The target was a DUF2384 domain-containing protein from the Bacteroidota/Chlorobiota group.

Target sequence: MNYASWDLSTAAAKISKGLPLRILTDIQKRLELSNTELAEAISIPVRTLARRRNEKRLSPTESERAWRIARLIDRAAEVLGGEEKARKWMKGPNYALGNVSPIEMAKTEPGTEIVEQLLGQIEHGIPV

Starting minibinder: SRAEALLRLIDRLDDEEFDAFLRRNYGEAYRKQRYLMGFTDSPEDPRDFREVLRFILIKKLRAA

Structure prediction before any mutation:
């Protein structure tokens, strides 16, 4: 699924109802995260993550956090040329972010905006 | 086009020649883009600037 392709009204409606747990499995596989790392990326306790795996849907707050990460992965893959490059870029410390990784920055909405702007600058940085 | 010309250079210049060409012709834009990508100095690093730029150029040519 390409989460970056959702228009904002669609994303808002889906987030408000709670996203299916599949989004967590997608994030975890694409970024090759442990359960601890996944819980950190979406800012929930590990025990909450374990409990959610027995349920059908995330809360709206958890869904919004997961969607931020998932759409950044989609954008990074689109800009950098694939899943492997996106994964390494999302997880690696970045000097432009003060040696913080894009996935760490994405824990807040302002940080997510900074990462999206960074990807845009990468995409359009060499005039051709 | 300029994109086509740069893509051909990417495929034939070695890393040192490529770096020198970009510094001469793009200057601060090149330095900034390397910085924004967070790449190491190693051209063989998986986050290698050359591979990403190649992909960006191919994508732009397909969209044109």
């Amino acid at each position: 699924m390409n989460y970056a392709s959702w228009d904002l009204s669609t994303a808002a409606a889906k987030i408000s109802k709670g996203l299916p747990l599949r989004i967590l499995t997608d994030i975890q596989k694409r970024l090759e995260l442990s359960n601890t790392e996944l819980a950190e990326a979406i800012s929930i306790p590990v025990r909450t993550l374990a409990r959610r795996r027995n349920e059908k849907r995330l809360s709206p707050t958890e869904s919004e956090r997961a969607w931020r990460i998932a759409r950044l992965i989609d954008r990074a893959a689109e800009v950098l040329g694939g899943e492997e490059k996106a994964r390494k870029w999302m997880k690696g410390p970045n000097y432009a972010l003060g040696n913080v990784s894009p996935i760490e920055m994405a824990k807040t909405e302002p940080g997510t905006e900074i990462v999206e702007q960074l990807l845009g600058q990468i995409e359009h940085g060499i005039p051709v | 086009s300029r994109a086509e010309a740069l893509l051909r250079l990417i495929d034939r210049l070695d890393d040192e020649e490529f770096d020198a060409f970009l510094r001469r012709n793009y200057g601060e834009a090149y330095r900034k883009q390397r910085y924004l990508m967070g790449f190491t100095d190693s051209p063989e690093d998986p986050r290698d600037f050359r591979e990403v730029l190649r992909f960006i150029l191919i994508k732009k040519l397909r969209a044109a």

Every structure and effect described here came from computational prediction, and none was measured.

Round 1, R2->M/K59->Y, was predicted to weaken binding. Binder R2 had rested against target V128. K59, in the binder's fourth helix, had formed a salt bridge with target E123 and a hydrogen bond to the E78 backbone, despite lying near the like-charged R75. The variant could not be placed reliably, so the lost charge pairing was only a possible cause. The starting design remained the running best.

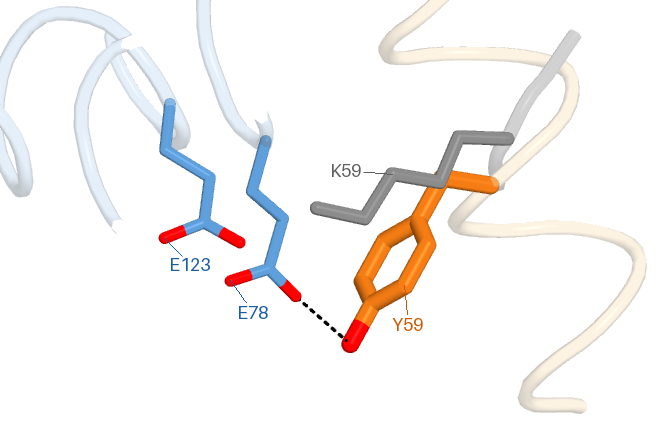
Binder K59->Y beside target E78 and E123, with the old side chain in gray, the new one in orange and target residues in blue. The close-ups each come from a single predicted structure, whose polar contacts are dashed; the description keeps to bonds found in a majority of the models.

In round 2, G38->N/F55->H was predicted to strengthen binding greatly. Binder G38, in a loop, had only grazed target N94, whereas asparagine lay against N94 and Y95 and hydrogen-bonded to the P93 backbone. In the fourth helix, F55 had covered target E78, V79 and G81; histidine met L80 and G81 and bonded to the E78 backbone. Both replacements plausibly supplied partners for exposed backbone groups, though their contributions could not be separated. Both entered the running best.

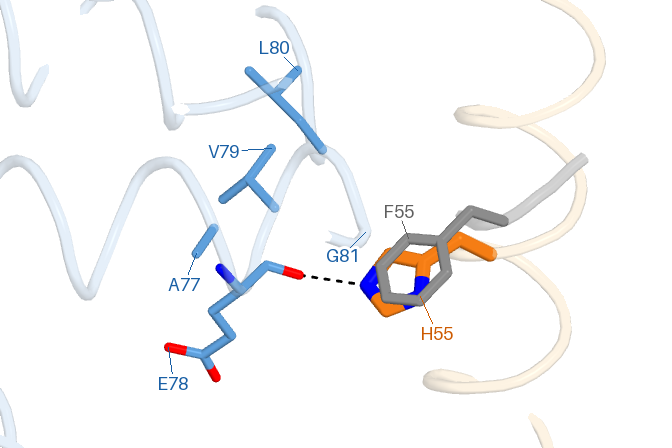
Binder F55->H with target residues A77 through G81.

Y26->V/Q33->D, in round 3, was predicted to weaken binding sharply. Binder loop residue Y26 had reached target I126 and P127, but valine kept only P127. Q33, in the third helix, had hydrogen-bonded to the target's I122 backbone while touching I122, G125 and I126. Aspartate merely brushed Q121 and G125. Both shorter side chains probably lacked reach, and aspartate also lacked glutamine's hydrogen-bond donor.

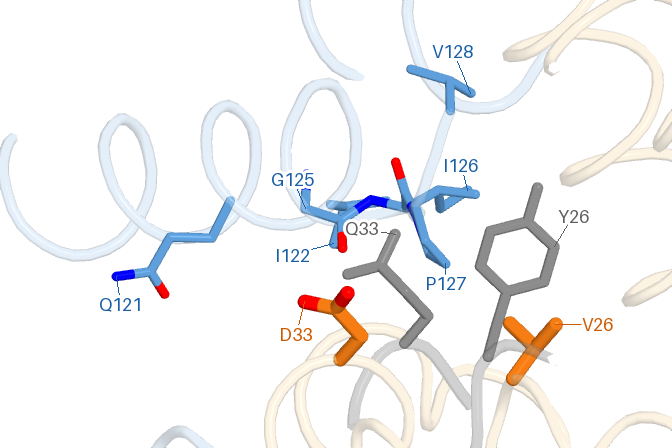
Binder Q33->D and Y26->V near target Q121, I122 and G125 through V128.

Round 4 introduced Q33->Y/D41->Y, and predicted binding became much weaker. Tyrosine 33 lost the hydrogen bond to target I122 and found no lasting contact, while binder loop position 41 stayed off the target with either side chain. Binder L36 also lost its backbone bond to target N94. With round 3, this suggested that glutamine's length and amide suited position 33.

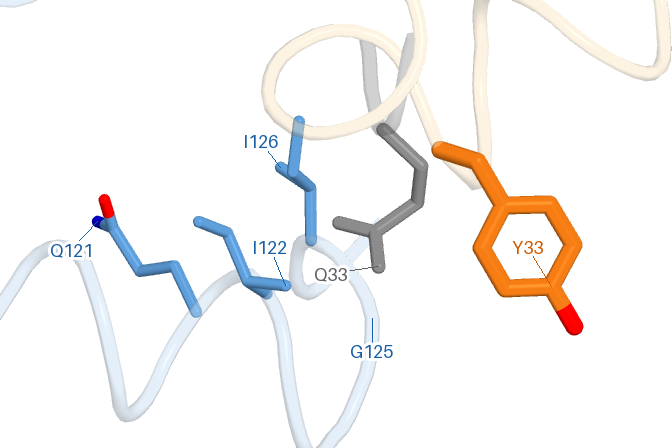
Binder Q33->Y near target Q121, I122, G125 and I126.

The replacement in round 5, L53->M, was predicted to strengthen binding. Both side chains sat against target I126 from the binder's fourth helix. Elsewhere, binder N38 gained a bond to the target's Y95 backbone, D48 met K85 and I56 met I122, while Q33 left G125 and I126. Flexible, nonpolar methionine may have let the helix settle more comfortably. M53 joined the running best.

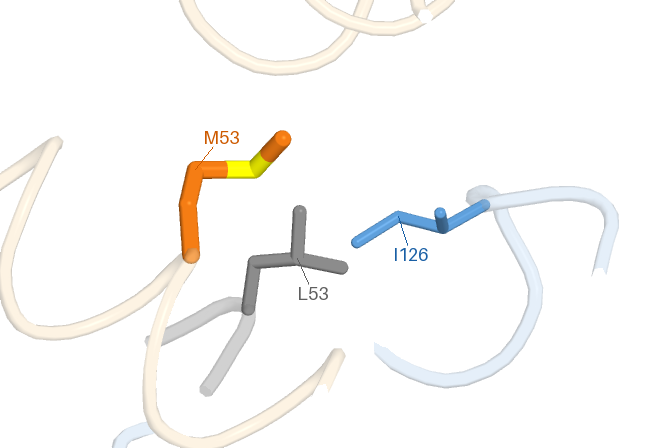
Binder L53->M beside target I126.

For round 6, M37->L/V52->I, the prediction was weaker binding. Leucine 37, in the binder's third helix, retained methionine's contact with target I122 but lost the backbone bond to W89. Isoleucine 52, in the fourth helix, touched target L80 and K85 as valine had. Binder F39 drew away from target K85 and K88, so altered branching or bulk may have displaced the nearby loop.

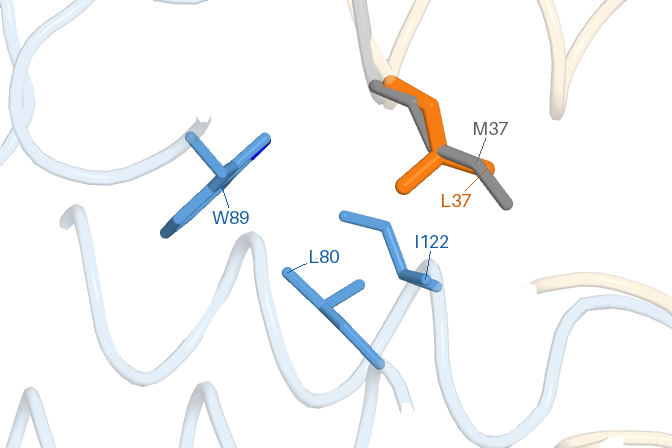
Binder M37->L with target L80, W89 and I122.

Round 7 brought V52->I/K60->A, which was predicted to weaken binding considerably. Isoleucine again kept target L80 and K85, while alanine, near the binder's C terminus, lost lysine's contact with target V128. Binder Y26 and Q33 slipped off target I126 and I122, respectively. The M37 backbone bond to target W89 disappeared too, as in round 6, casting suspicion on the shared I52 without isolating it.

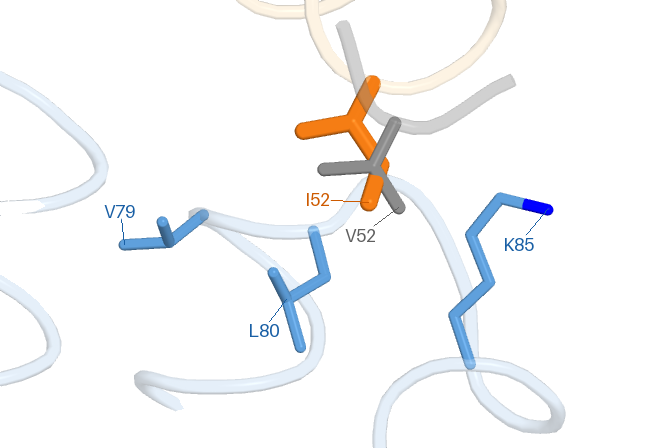
Binder V52->I near target V79, L80 and K85.

With Y26->W/V52->F in round 8, predicted binding weakened markedly. Tryptophan preserved tyrosine's contacts with target I126 and P127 and added a bond to the P127 backbone. Phenylalanine kept target L80 but exchanged K85 for I122, and binder N38 lost its hold on target Y95. The extra hydrogen bond did not rescue the pair, perhaps because position 52 had little room for a ring.

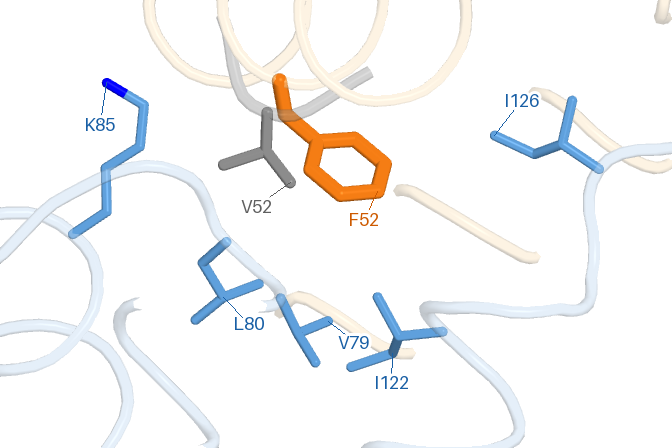
Binder V52->F among target V79, L80, K85, I122 and I126.

Round 9, E51->D/V52->D, was predicted to weaken binding severely. Binder E51 had formed a salt bridge with target K85, and V52 had nestled against L80 and K85. No dependable arrangement emerged for the variant. Shortening the acid may have strained the salt bridge, and a charge beside L80 would probably have been costly to bury.

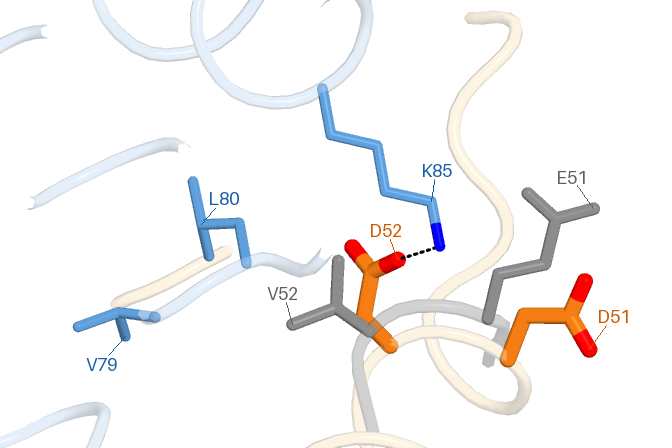
Binder V52->D and E51->D near target V79, L80 and K85.

In round 10, F39->I/M53->Q was predicted to weaken binding. The binder's F39 loop ring had spanned target K85, K88 and W89, but isoleucine made no persistent contact. Glutamine 53 scarcely reached target I126, and binder D48 lost its salt bridge to target K85. A broad ring seemed suited to the lysine stems and tryptophan, and a nonpolar chain to I126, though either loss could have dominated.

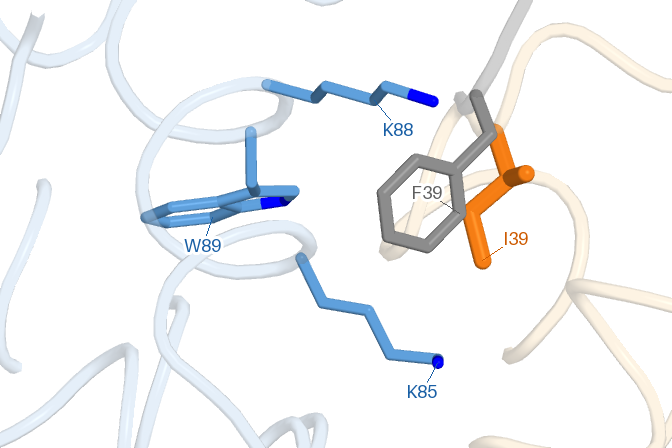
Binder F39->I beside target K85, K88 and W89.

L36->H/M53->Y followed in round 11 and was predicted to weaken binding substantially. Histidine, in the binder's third helix, kept leucine's contacts with target L118, Q121 and I122 and its backbone bond to N94, adding another to W89. Tyrosine kept target I126 and bonded to the P127 backbone. However, binder Y26, Q33 and M37 each lost a contact, suggesting that the rings were accommodated at their neighbors' expense.

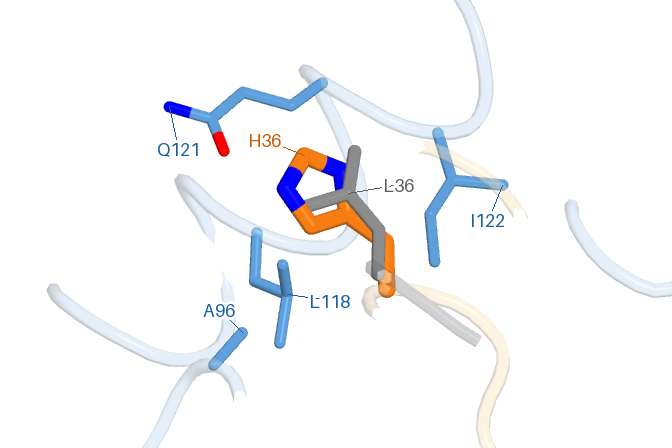
Binder L36->H with target A96, L118, Q121 and I122.

Round 12 tested N38->D/L57->G, with a large predicted weakening of binding. Aspartate lost asparagine's bond to the target's Y95 backbone and only skimmed P93 through Y95. Glycine removed binder L57's contact with target I126. A charge beside the target loop may have been unfavorable, and glycine could also have loosened the binder's fourth helix.

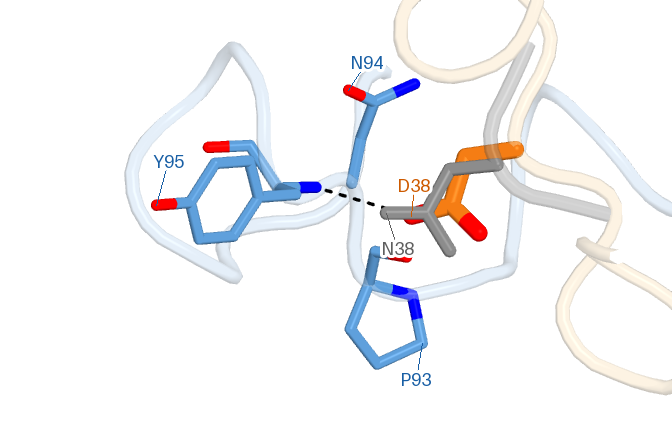
Binder N38->D beside target P93, N94 and Y95.

In round 13, L36->M/N38->A left predicted binding essentially unchanged. Methionine preserved leucine's contacts and added a backbone bond to target W89. Alanine still touched target N94 but gave up both the packing and the hydrogen bond at Y95. Asparagine's bond therefore appeared dispensable in this combination, and the running best stayed as it was.

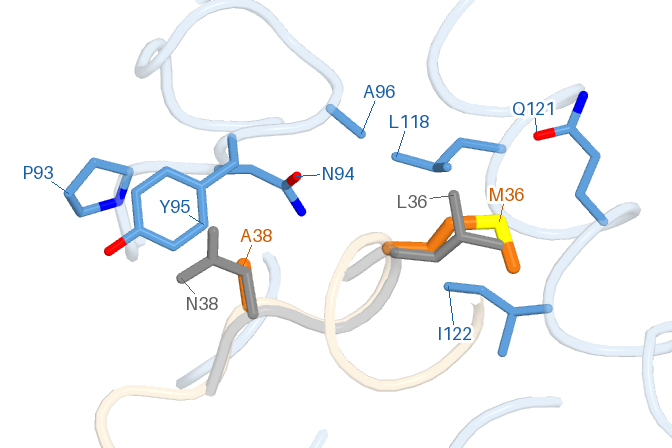
Binder L36->M and N38->A near target P93 through A96, L118, Q121 and I122.

Round 14, L36->E/L57->P, was predicted to weaken binding drastically. The binder's leucines had covered target L118, Q121 and I122 from position 36, and I126 from position 57. The variant's placement was too uncertain to assign new contacts. Proline could have disrupted the fourth helix, while glutamate may have brought an unpaired charge onto a largely nonpolar patch.

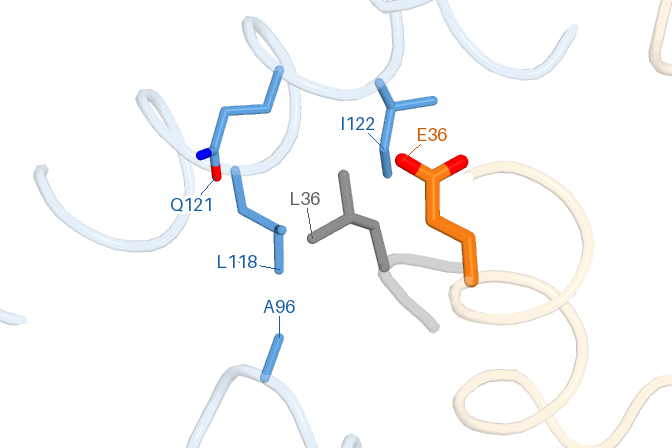
Binder L36->E, laid onto the earlier design's pose, near target A96, L118, Q121 and I122.

The pair in round 15, D41->E/K60->A, was predicted to strengthen binding. Binder position 41 had no stable target contact before or after. Alanine 60 touched target V128, as lysine had, and binder Y26 lost target P127. These contacts did not explain the gain, but the result showed that A60 could be tolerated with V52 in place, unlike its pairing in round 7. Both replacements passed into the running best.

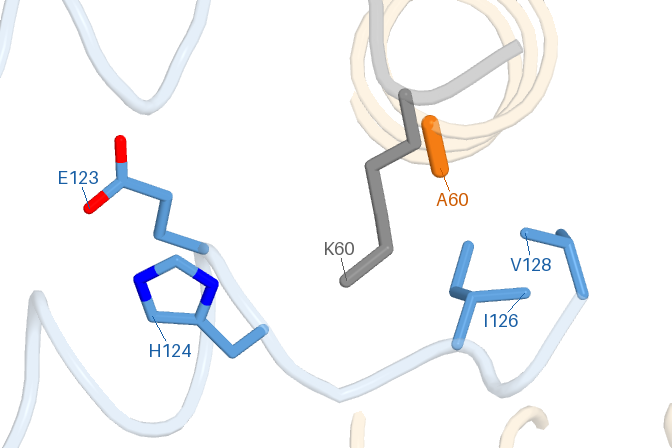
Binder K60->A near target E123, H124, I126 and V128.

Round 16 made the replacement Y26->K, and binding was predicted to weaken greatly. Lysine abandoned tyrosine's contact with target I126 and bonded to the V128 backbone instead. Binder Q33, F39 and L57 lost contacts with target I122, K88 and I126, respectively. This isolated change suggested that tyrosine's packing on I126 helped position the wider interface.

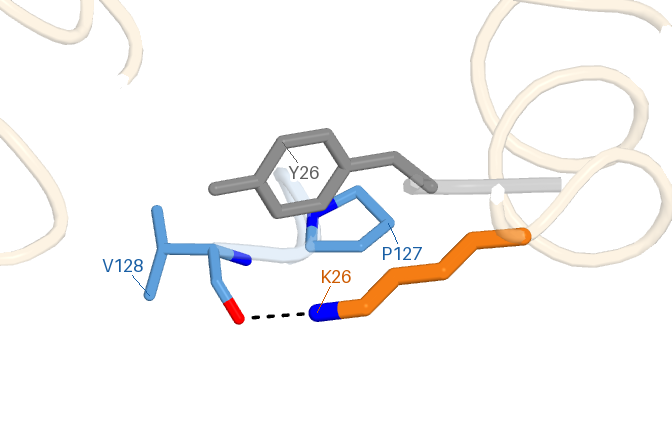
Binder Y26->K near target P127 and V128, with the old binder laid onto the new pose.

For L36->R/I56->V in round 17, predicted binding stayed about level. Arginine retained leucine's contacts and gained bonds involving target W89 and the Q121 backbone. Its long stem probably stood in for leucine. Valine, in the binder's fourth helix, kept target I126 but lost I122, and binder K59 lost its salt bridge to target E123. Gains and losses may have canceled, and neither replacement was kept.

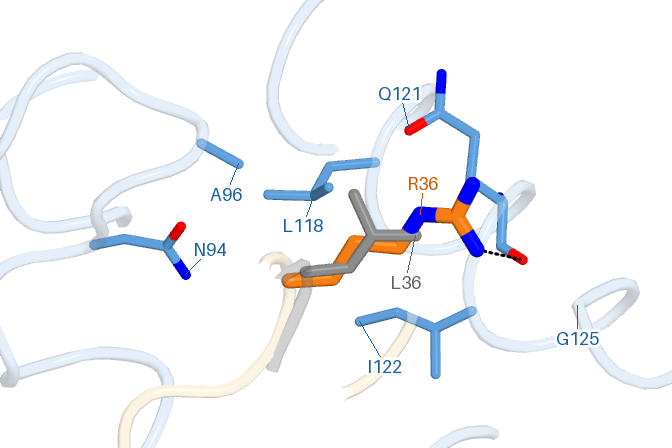
Binder L36->R among target N94, A96, L118, Q121, I122 and G125.

Round 18, D48->E/I56->A, was predicted to weaken binding strongly. Binder D48, in the fourth helix, had formed salt bridges with target K85 and K88, whereas glutamate paired only with K88. Alanine lost isoleucine's contact with target I122 and hardly met I126. Poorer charge geometry and an underfilled nonpolar patch were both plausible causes.

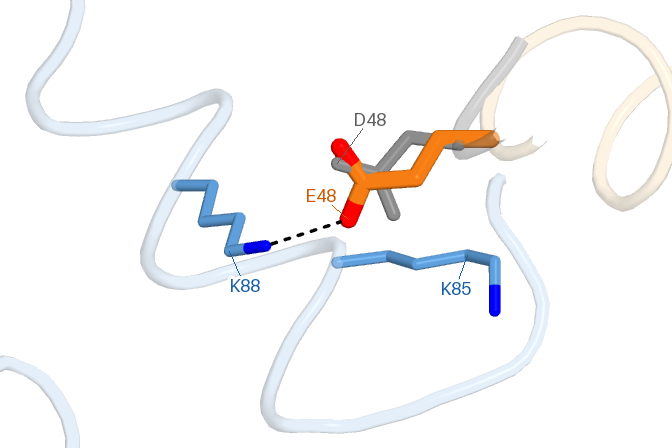
Binder D48->E beside target K85 and K88.

In round 19, L36->M was predicted to weaken binding. Methionine again kept leucine's contacts with target L118, Q121, I122 and N94 and added a backbone bond to W89, so the contacts did not account for the decline. The neutral result of round 13 may have depended on its accompanying N38->A or on the different residues at binder positions 41 and 60. Leucine was retained.

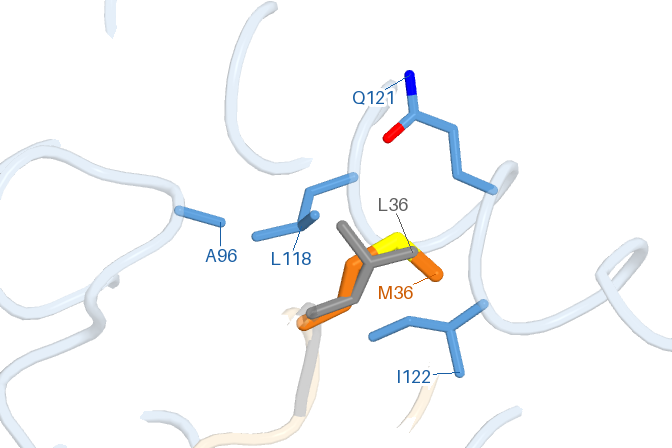
Binder L36->M with target A96, L118, Q121 and I122.

The best design overall came from round 15 and carried G38->N/D41->E/L53->M/F55->H/K60->A. It was predicted to bind far more strongly than the starting design, with a confidently modelled interface.

Final minibinder: SRAEALLRLIDRLDDEEFDAFLRRNYGEAYRKQRYLMNFTESPEDPRDFREVMRHILIKALRAA

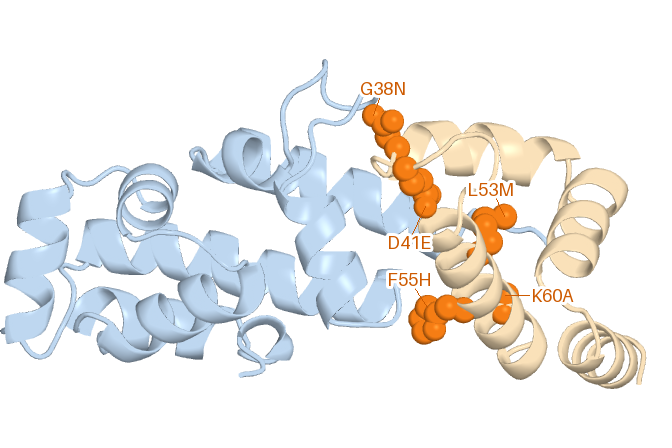
The whole final complex, with the target in pale blue, the binder in pale orange and side chains that differ from the start as orange spheres.

The predictions favored well-fitted nonpolar cover of target L118, I122 and I126, supplied by binder Y26, L36, M37, M53, I56 and L57. The clearest evidence came from single replacements, which preferred tyrosine to lysine at 26, methionine to leucine at 53 and leucine to methionine at 36. Around target L80, K85, K88 and W89, the favored design placed a small valine at binder position 52 and an aromatic ring at 39, with D48 and E51 pairing with the lysines.

Polar groups were favored where they could reach the target's backbone: binder Q33 at I122, H55 at E78 and N38 at Y95, although alanine at 38 was tolerated in one pairing. Binder K59 complemented target E78 and E123. E41 and A60 were favored together, for no evident structural reason.

The predictions argued against enlarging or charging binder position 52, trimming 56 to alanine, losing the ring at 26 or 39, placing acids at 33, 36 or 38, and putting glycine or proline at 57. Most of these cautions rested on paired replacements. Additional hydrogen bonds were not enough by themselves, since several variants gained them, lost neighboring contacts and were predicted to bind more weakly.